A lone phenylalanine sits on a helix of the target, the glutathione S-transferase N-terminal domain-containing protein from Motiliproteus, in a site rich in arginines and bordered by prolines. The binder is a three-helix minibinder of 64 residues. All structures and binding effects described here are predicted by computation, not measured in a laboratory.

Target sequence: MKSVRRALGLGVSVLETLVPRNRKRTLKGLSLYHYPACPYCLRVRFAMHRLGVAVECRDIDRRRRWREQLEGEGGKVQVPCLRIAGGDGDVWLYESAAIVDYLQARAREEGR

Starting binder: QSAYEDALSNPYSPEFRAMFREIFREYWISERGPIESEEDEREFEREMEESYQDYVEHMEESRQ

Folding the sequences together gives this model.
């Protein structure tokens, strides 16, 4: 039974083996509001792959509560948006380029 | 700039498609749980392909 999955998946494609899967480090205190097909959201997620980091992702089209949080606490229903938890309150960062820059800096500080 | 990063700027490249697929897999698993059955694989493949086509359409529209 287990081998049927491998056969139907045609094994792992050579291209899939070039993309890291299981070596991401989760960055705590961060949440990314997005939906999967959003072009600017994907630029952020591609950057996360390059950096080897993971962030909790919140799909605003699948969960009404994420859309409501983004509007009510973030201030507008616009994605991508990175929520950065802080002791003095959360920061809601809306620009995809700024989000990528933040994640790059955060990945360097976390060290590896 | 690596050749790999250049390929990722082209949504039709094999490298972009492979990266999109892996990112969508992570998303799918986070929402639905592990992919463990042949039915899961088929649902994943269908939804991934639909999402990829939506992405490409949005990118083409935004370049207009």
């Amino acid at each position: 039974m287990k081998s049927v999955r491998r056969a139907l998946g045609l094994g792992v494609s050579v291209l899939e083996t070039l993309v890291p899967r299981n070596r991401k480090r989760t960055l705590k205190g961060l949440s990314l509001y997005h939906y999967p097909a959003c072009p600017y959201c994907l630029r952020v997620r591609f950057a996360m792959h390059r950096l080897g980091v993971a962030v909790e992702c919140r799909d605003i089209d699948r969960r009404r509560r994420w859309r409501e949080q983004l509007e009510g606490e973030g201030g507008k229903v616009q994605v991508p948006c990175l929520r950065i938890a802080g002791g003095d309150g959360d920061v809601w960062l809306y620009e995809s380029a700024a989000i990528v820059d933040y994640l790059q800096a955060r990945a360097r500080e976390e060290g590896r | 700039q690596s050749a790999y990063e250049d390929a990722l700027s082209n949504p039709y490249s094999p490298e972009f498609r492979a990266m999109f697929r892996e990112i969508f897999r992570e998303y799918w698993i986070s929402e639905r749980g592990p992919i463990e059955s042949e039915e899961d694989e088929r649902e994943f493949e269908r939804e991934m392909e639909e999402s990829y086509q939506d992405y490409v359409e949005h990118m083409e529209e935004s370049r207009q």

In the starting model, the binder's second helix lays Phe16, Met19 and Ile23 against that phenylalanine, target Phe46, while its third helix covers target Pro39. Each round edits the best binder so far, called the reference, and is compared with it.

## Round 1

What happens when binder Arg32 goes to Tyr and Ser62 to Ala? The pair is predicted to diminish binding. Arg32, on the second helix, lies near the like charge of target Arg62, while Ser62, on the third, has no steady contact. Removing a repulsion might seem helpful, but the variant cannot be placed reliably, and the contacts do not explain the loss.

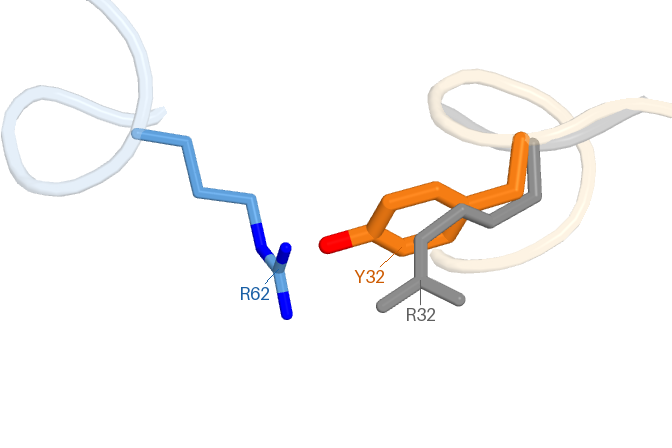
Arg32 to Tyr, laid onto the reference pose near target Arg62, with the old side chain gray, the new one orange and target residues blue. Each close-up shows one of several predicted models, with close polar atoms joined by dashes; the text goes by what most predictions agree on, which may be fewer bonds.

## Round 2

How does the binder fare with Glu5 to Ile and Glu36 to Asp? These edits are expected to reduce affinity. Glu5, on the first helix, rests against target Arg50, and isoleucine may suit that positive neighbor less well. However, the new pose is uncertain, and the edit at Glu36, a loop residue with no lasting contact, could also matter.

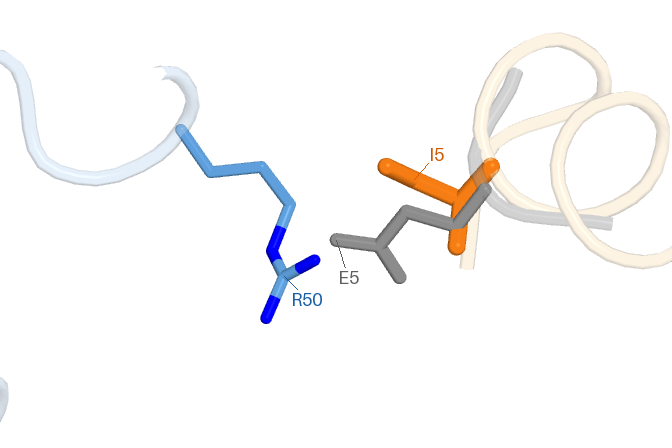
Glu5 to Ile, overlaid on the reference pose beside target Arg50.

## Round 3

What follows from Glu22 to Phe and Tyr27 to Gln, both on the binder's second helix? The combination is computed to be unfavorable. Glu22 forms a salt bridge with target Arg21, though it also lies near target Glu16. Tyr27 packs against target His34, Pro36 and Asp59 and hydrogen-bonds to the last. Losing either the charge or the ring could be costly, and no dependable pose emerges.

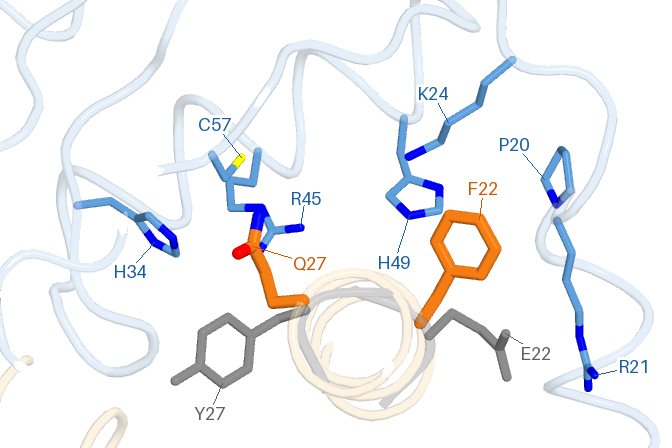
Glu22 to Phe and Tyr27 to Gln on the reference pose, among target residues including Arg21, His34 and His49.

## Round 4

What is the effect of binder Glu31 to Asp with Glu36 to Asp? It is predicted to be deleterious. Both edits keep the charge and remove one carbon. Glu31, on the second helix, leans on target Arg62, which aspartate may struggle to reach, but the placement is unreliable and the loop edit is not tested alone.

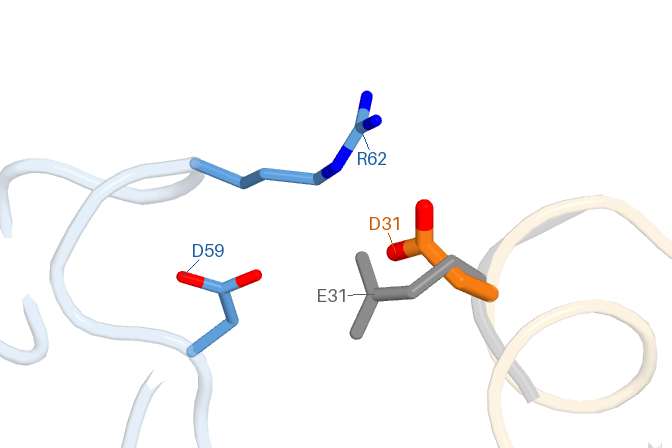
Glu31 to Asp, overlaid on the reference pose near target Asp59 and Arg62.

## Round 5

What comes of binder Phe24 to Trp and Glu36 to Lys? Together they are expected to reduce affinity. Phe24, on the second helix, lies against target Pro36, a common pairing of an aromatic face with a proline ring. Tryptophan may be too bulky, or the loop's new positive charge may suit an arginine-rich target poorly. With no trustworthy pose, both remain guesses.

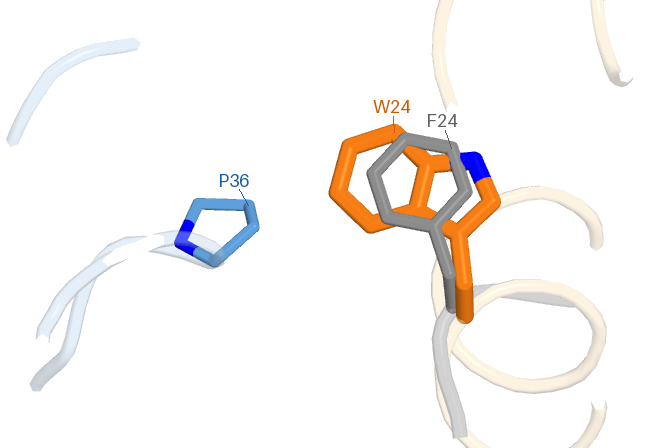
Phe24 to Trp, laid onto the reference pose at target Pro36.

## Round 6

How does His58 to Ile, on the binder's third helix, turn out? It is predicted to diminish binding. His58 packs against target Pro39. Isoleucine could plausibly do the same, yet the variant has no well-defined pose, so the contacts offer no explanation.

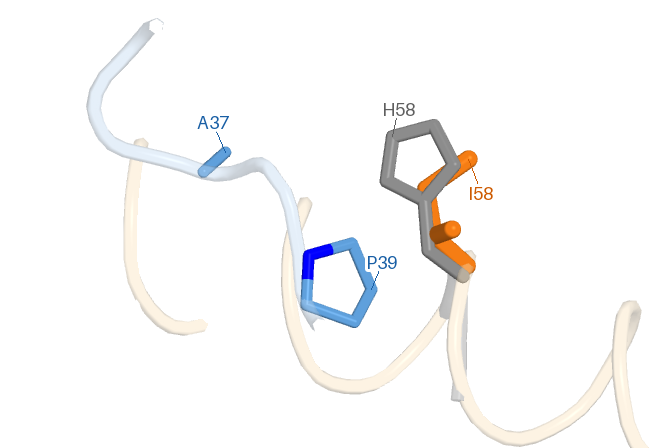
His58 to Ile on the reference pose, beside target Ala37 and Pro39.

## Round 7

What about binder Glu22 to Arg with Tyr27 to Asp? The pair is computed to be unfavorable, and its placement is doubtful. Arginine would put a positive charge where glutamate pairs with target Arg21, and aspartate a negative one where tyrosine bonds to target Asp59. Either repulsion could contribute.

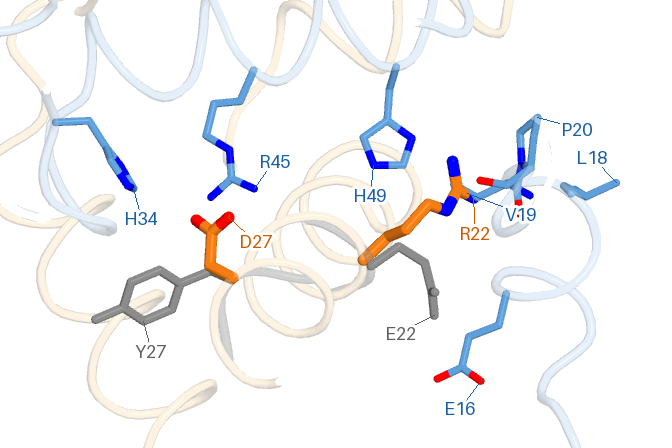
Glu22 to Arg and Tyr27 to Asp on the reference pose, with target residues including Glu16, His34 and Arg45.

## Round 8

Where do binder Glu5 to Met and Glu47 to Ala lead? They are predicted to be deleterious, again without a reliable pose. As in round 2, a nonpolar side chain replaces the acid beside target Arg50, which may be the cost. Glu47, on the third helix, has no steady contact, but its edit cannot be ruled out. The starting binder remains the reference.

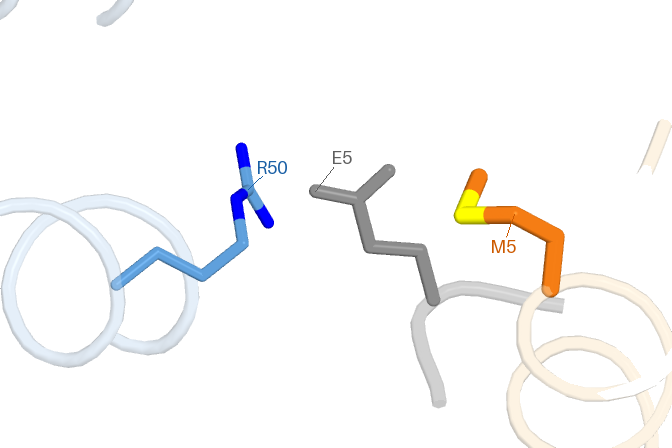
Glu5 to Met, overlaid on the reference pose next to target Arg50.

## Round 9

What happens with binder Glu15 to Ala and Glu41 to Leu? The pair is predicted to boost binding and becomes the reference. Neither glutamate touches the target steadily. Ala15, on the second helix, stays out of contact, but Leu41, on the third, packs against target Val12, and binder Arg25 now rests on target Arg21. The new hydrophobic contact may help, as may alanine's preference for helices; neither edit can take the credit alone.

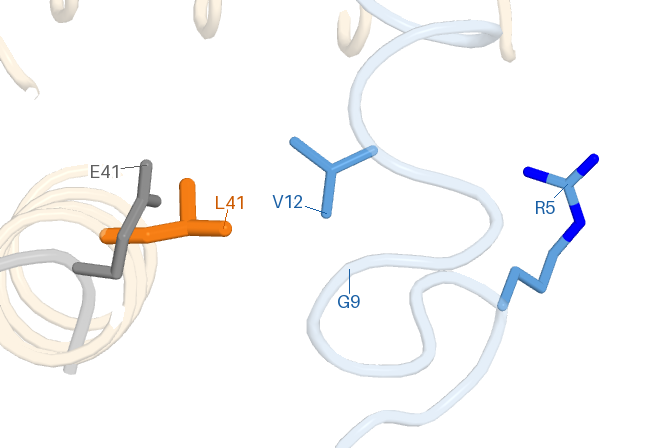
Glu41 to Leu with target Arg5, Gly9 and Val12.

## Round 10

How does binder Tyr27 to Gln fare by itself? It is expected to reduce affinity. Tyrosine's packing on target His34, Pro36 and Asp59 and its hydrogen bond give way to glancing contacts with target His34, Arg45, Cys57 and Asp59, and the binder shifts. Glutamine can form hydrogen bonds, but apparently cannot replace a broad ring that holds its hydroxyl in position.

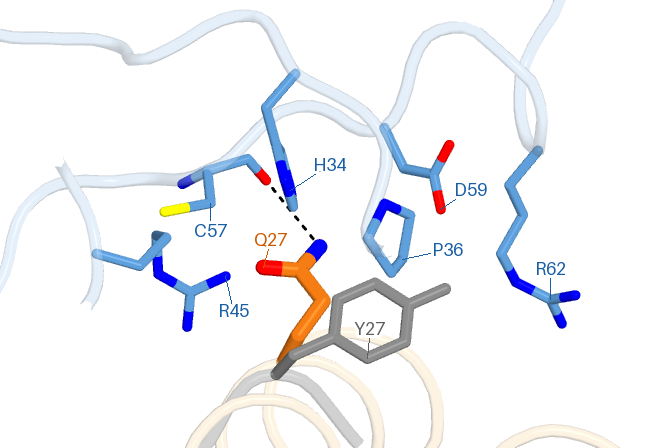
Tyr27 to Gln among target residues including His34, Pro36 and Asp59.

## Round 11

What does binder His58 to Ile do in the current reference? It is predicted to diminish binding sharply. Here the histidine packs against target Tyr35 as well as Pro39. Giving up the aromatic contact may matter in this setting, though the variant's pose is too uncertain to tell.

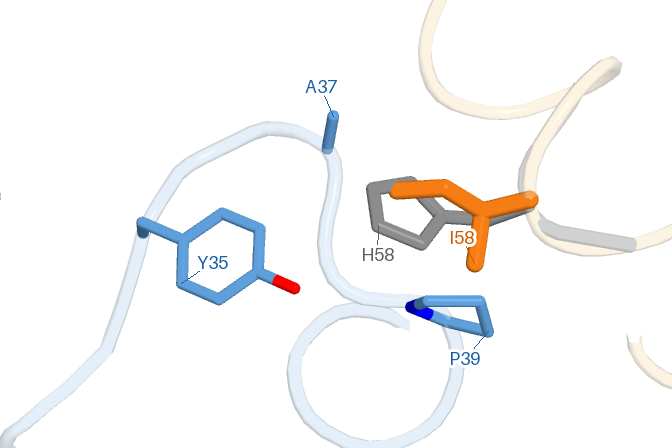
His58 to Ile, laid onto the reference pose near target Tyr35, Ala37 and Pro39.

## Round 12

What is the result of binder Glu22 to Met alone? It is computed to be strongly unfavorable. Glu22 packs against target Val19 and Arg21 and forms a salt bridge with the arginine. Methionine offers a flexible chain for packing but no charge. No reliable pose is found, but the result suggests that the acid matters, in keeping with rounds 3 and 7.

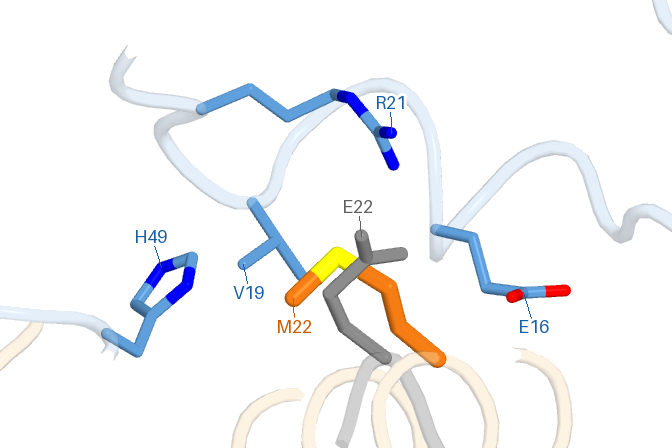
Glu22 to Met with target Glu16, Val19, Arg21 and His49.

## Round 13

What follows from Tyr4 to Lys on the binder's first helix? This edit is expected to reduce affinity greatly. In this reference, Tyr4 lies against target Arg50, and aromatic rings pair well with arginine's flat, charged tip. Lysine removes the ring and brings a like charge, a plausible cause, although the variant cannot be placed with confidence.

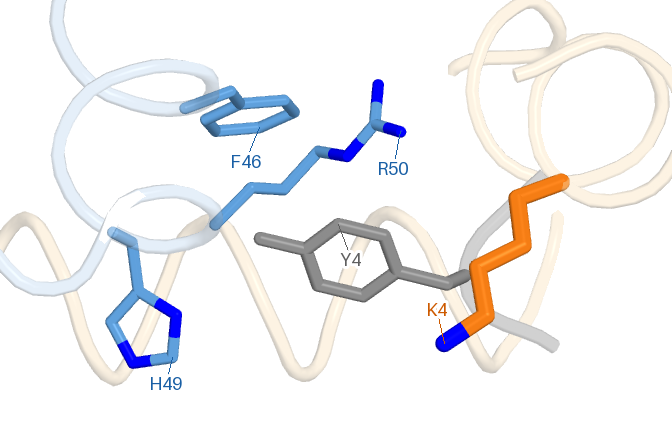
Tyr4 to Lys on the reference pose, near target Phe46, His49 and Arg50.

## Round 14

How does Asp54 to Glu, on the binder's third helix, play out? It is predicted to be beneficial and is carried forward. Aspartate only grazes target Ala37, whereas glutamate packs against it. The extra carbon probably supplies the reach, and glutamate also suits a helix better. The gain comes even though binder Glu22 loses its packing on target Val19.

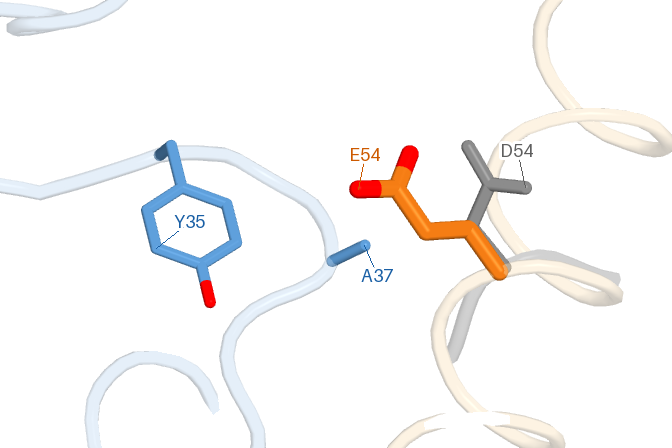
Asp54 to Glu beside target Tyr35 and Ala37.

## Round 15

What comes of Leu8 to Phe on the binder's first helix? It is predicted to be roughly neutral and is not kept. Leucine packs against target Phe46, and phenylalanine reaches target Arg43 as well. Binder Tyr4 and Glu22 also regain packing on target Arg50 and Val19, respectively. More contacts do not necessarily make a better design.

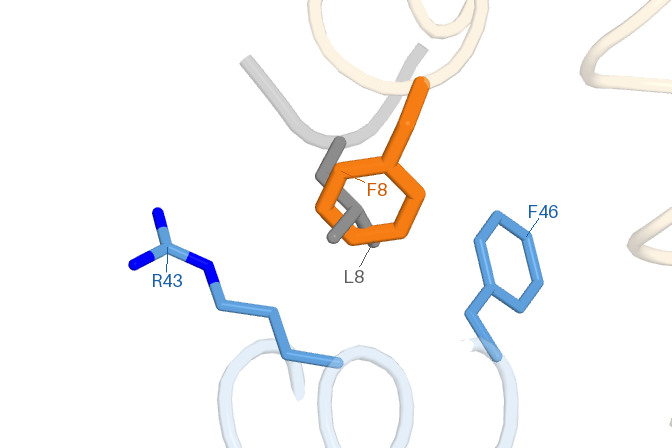
Leu8 to Phe with target Arg43 and Phe46.

## Round 16

What about binder Tyr27 to Leu with Glu54 to Leu? The pair is computed to be highly unfavorable, leaving no dependable pose. Leucine cannot make tyrosine's hydrogen bond to target Asp59 and lacks its flat face for target His34 and Pro36. That fits round 10, but replacing the glutamate against target Ala37 may share the blame.

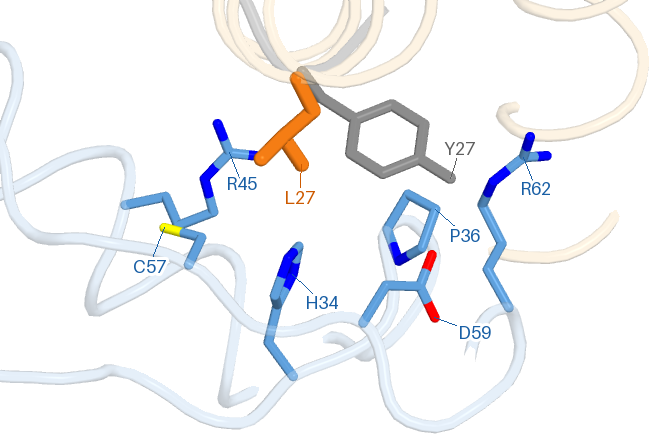
Tyr27 to Leu on the reference pose, among target residues including His34, Pro36 and Asp59.

## Round 17

How do binder Phe20 to His and Glu22 to Gln fare? They are predicted to diminish binding substantially. Phe20, on the second helix, packs against target Leu42, while the smaller, more polar histidine merely brushes target Leu42 and Phe46. Glu22 only skims target Val19 and His49 in this reference, and glutamine does likewise, also grazing target Arg21. Weaker hydrophobic packing and the lost charge are both possible causes.

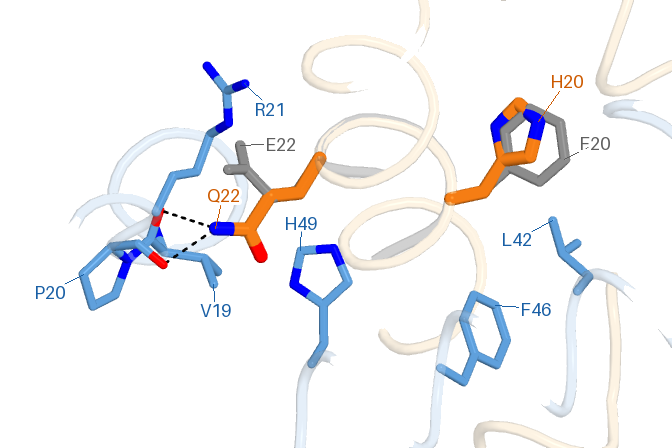
Phe20 to His and Glu22 to Gln, with the old binder laid onto the new pose near target residues including Arg21, Leu42 and Phe46.

## Round 18

What does binder His58 to Ile do with Glu54 in place? It is expected to enhance affinity and becomes the reference. Histidine here packs against target Ala37 and Pro39, and isoleucine against Pro39 only, so the contacts alone do not explain the gain. The sole sequence difference from round 11 is Glu54, one helical turn away. Perhaps its hold on target Ala37 frees position 58 to serve as a purely hydrophobic partner for the proline.

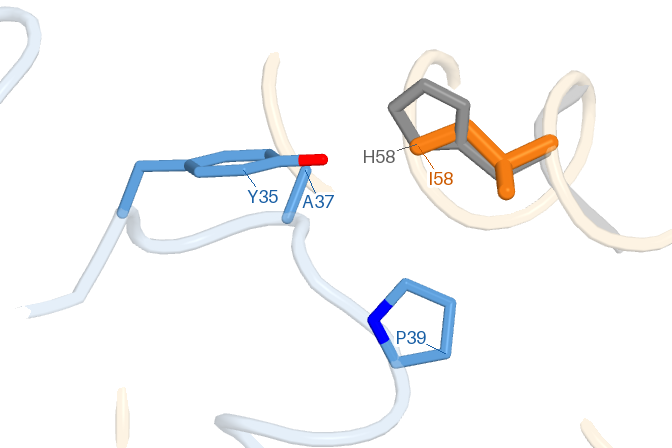
His58 to Ile, with the old binder laid onto the new pose beside target Tyr35, Ala37 and Pro39.

## What the target wants

The best design carries Glu15 to Ala, Glu41 to Leu, Asp54 to Glu and His58 to Ile. It is predicted to bind far better than the start, with a confidently modelled interface.

Final binder: QSAYEDALSNPYSPAFRAMFREIFREYWISERGPIESEEDLREFEREMEESYQEYVEIMEESRQ

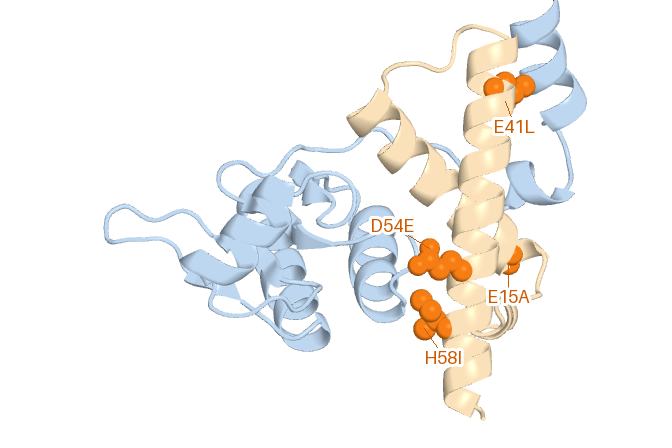
The final complex, with the target pale blue, the binder pale orange and side chains that differ from the start as orange spheres.

The predictions favor a hydrophobic face on the binder's second helix: Phe16, Met19 and Ile23 around target Phe46, Phe20 on target Leu42, and Phe24 on target Pro36. They favor tyrosine at binder position 27, packing on target His34 and Pro36 and hydrogen-bonding to target Asp59. Around this core, binder Glu22, Glu26 and Glu31 pair with target Arg21, Lys24 and Arg62, respectively, and binder Arg21 pairs with target Glu16.

On the third helix, they favor glutamate's reach at position 54 for target Ala37, with binder Tyr55, Ile58 and Met59 covering target Pro39. Isoleucine at 58 is favored only with Glu54 present. Binder Ala15 and Leu41 are favored as a pair, although neither holds a steady contact in the final model. Binder Tyr4 ends up hydrogen-bonded to the backbone of target Leu18.

The predictions argue against removing the acid at binder position 22, replacing the ring at 27 or putting lysine at 4. Less certainly, since other edits came with them, they also discourage histidine at 20, tryptophan at 24, aspartate at 31 and nonpolar side chains at 5.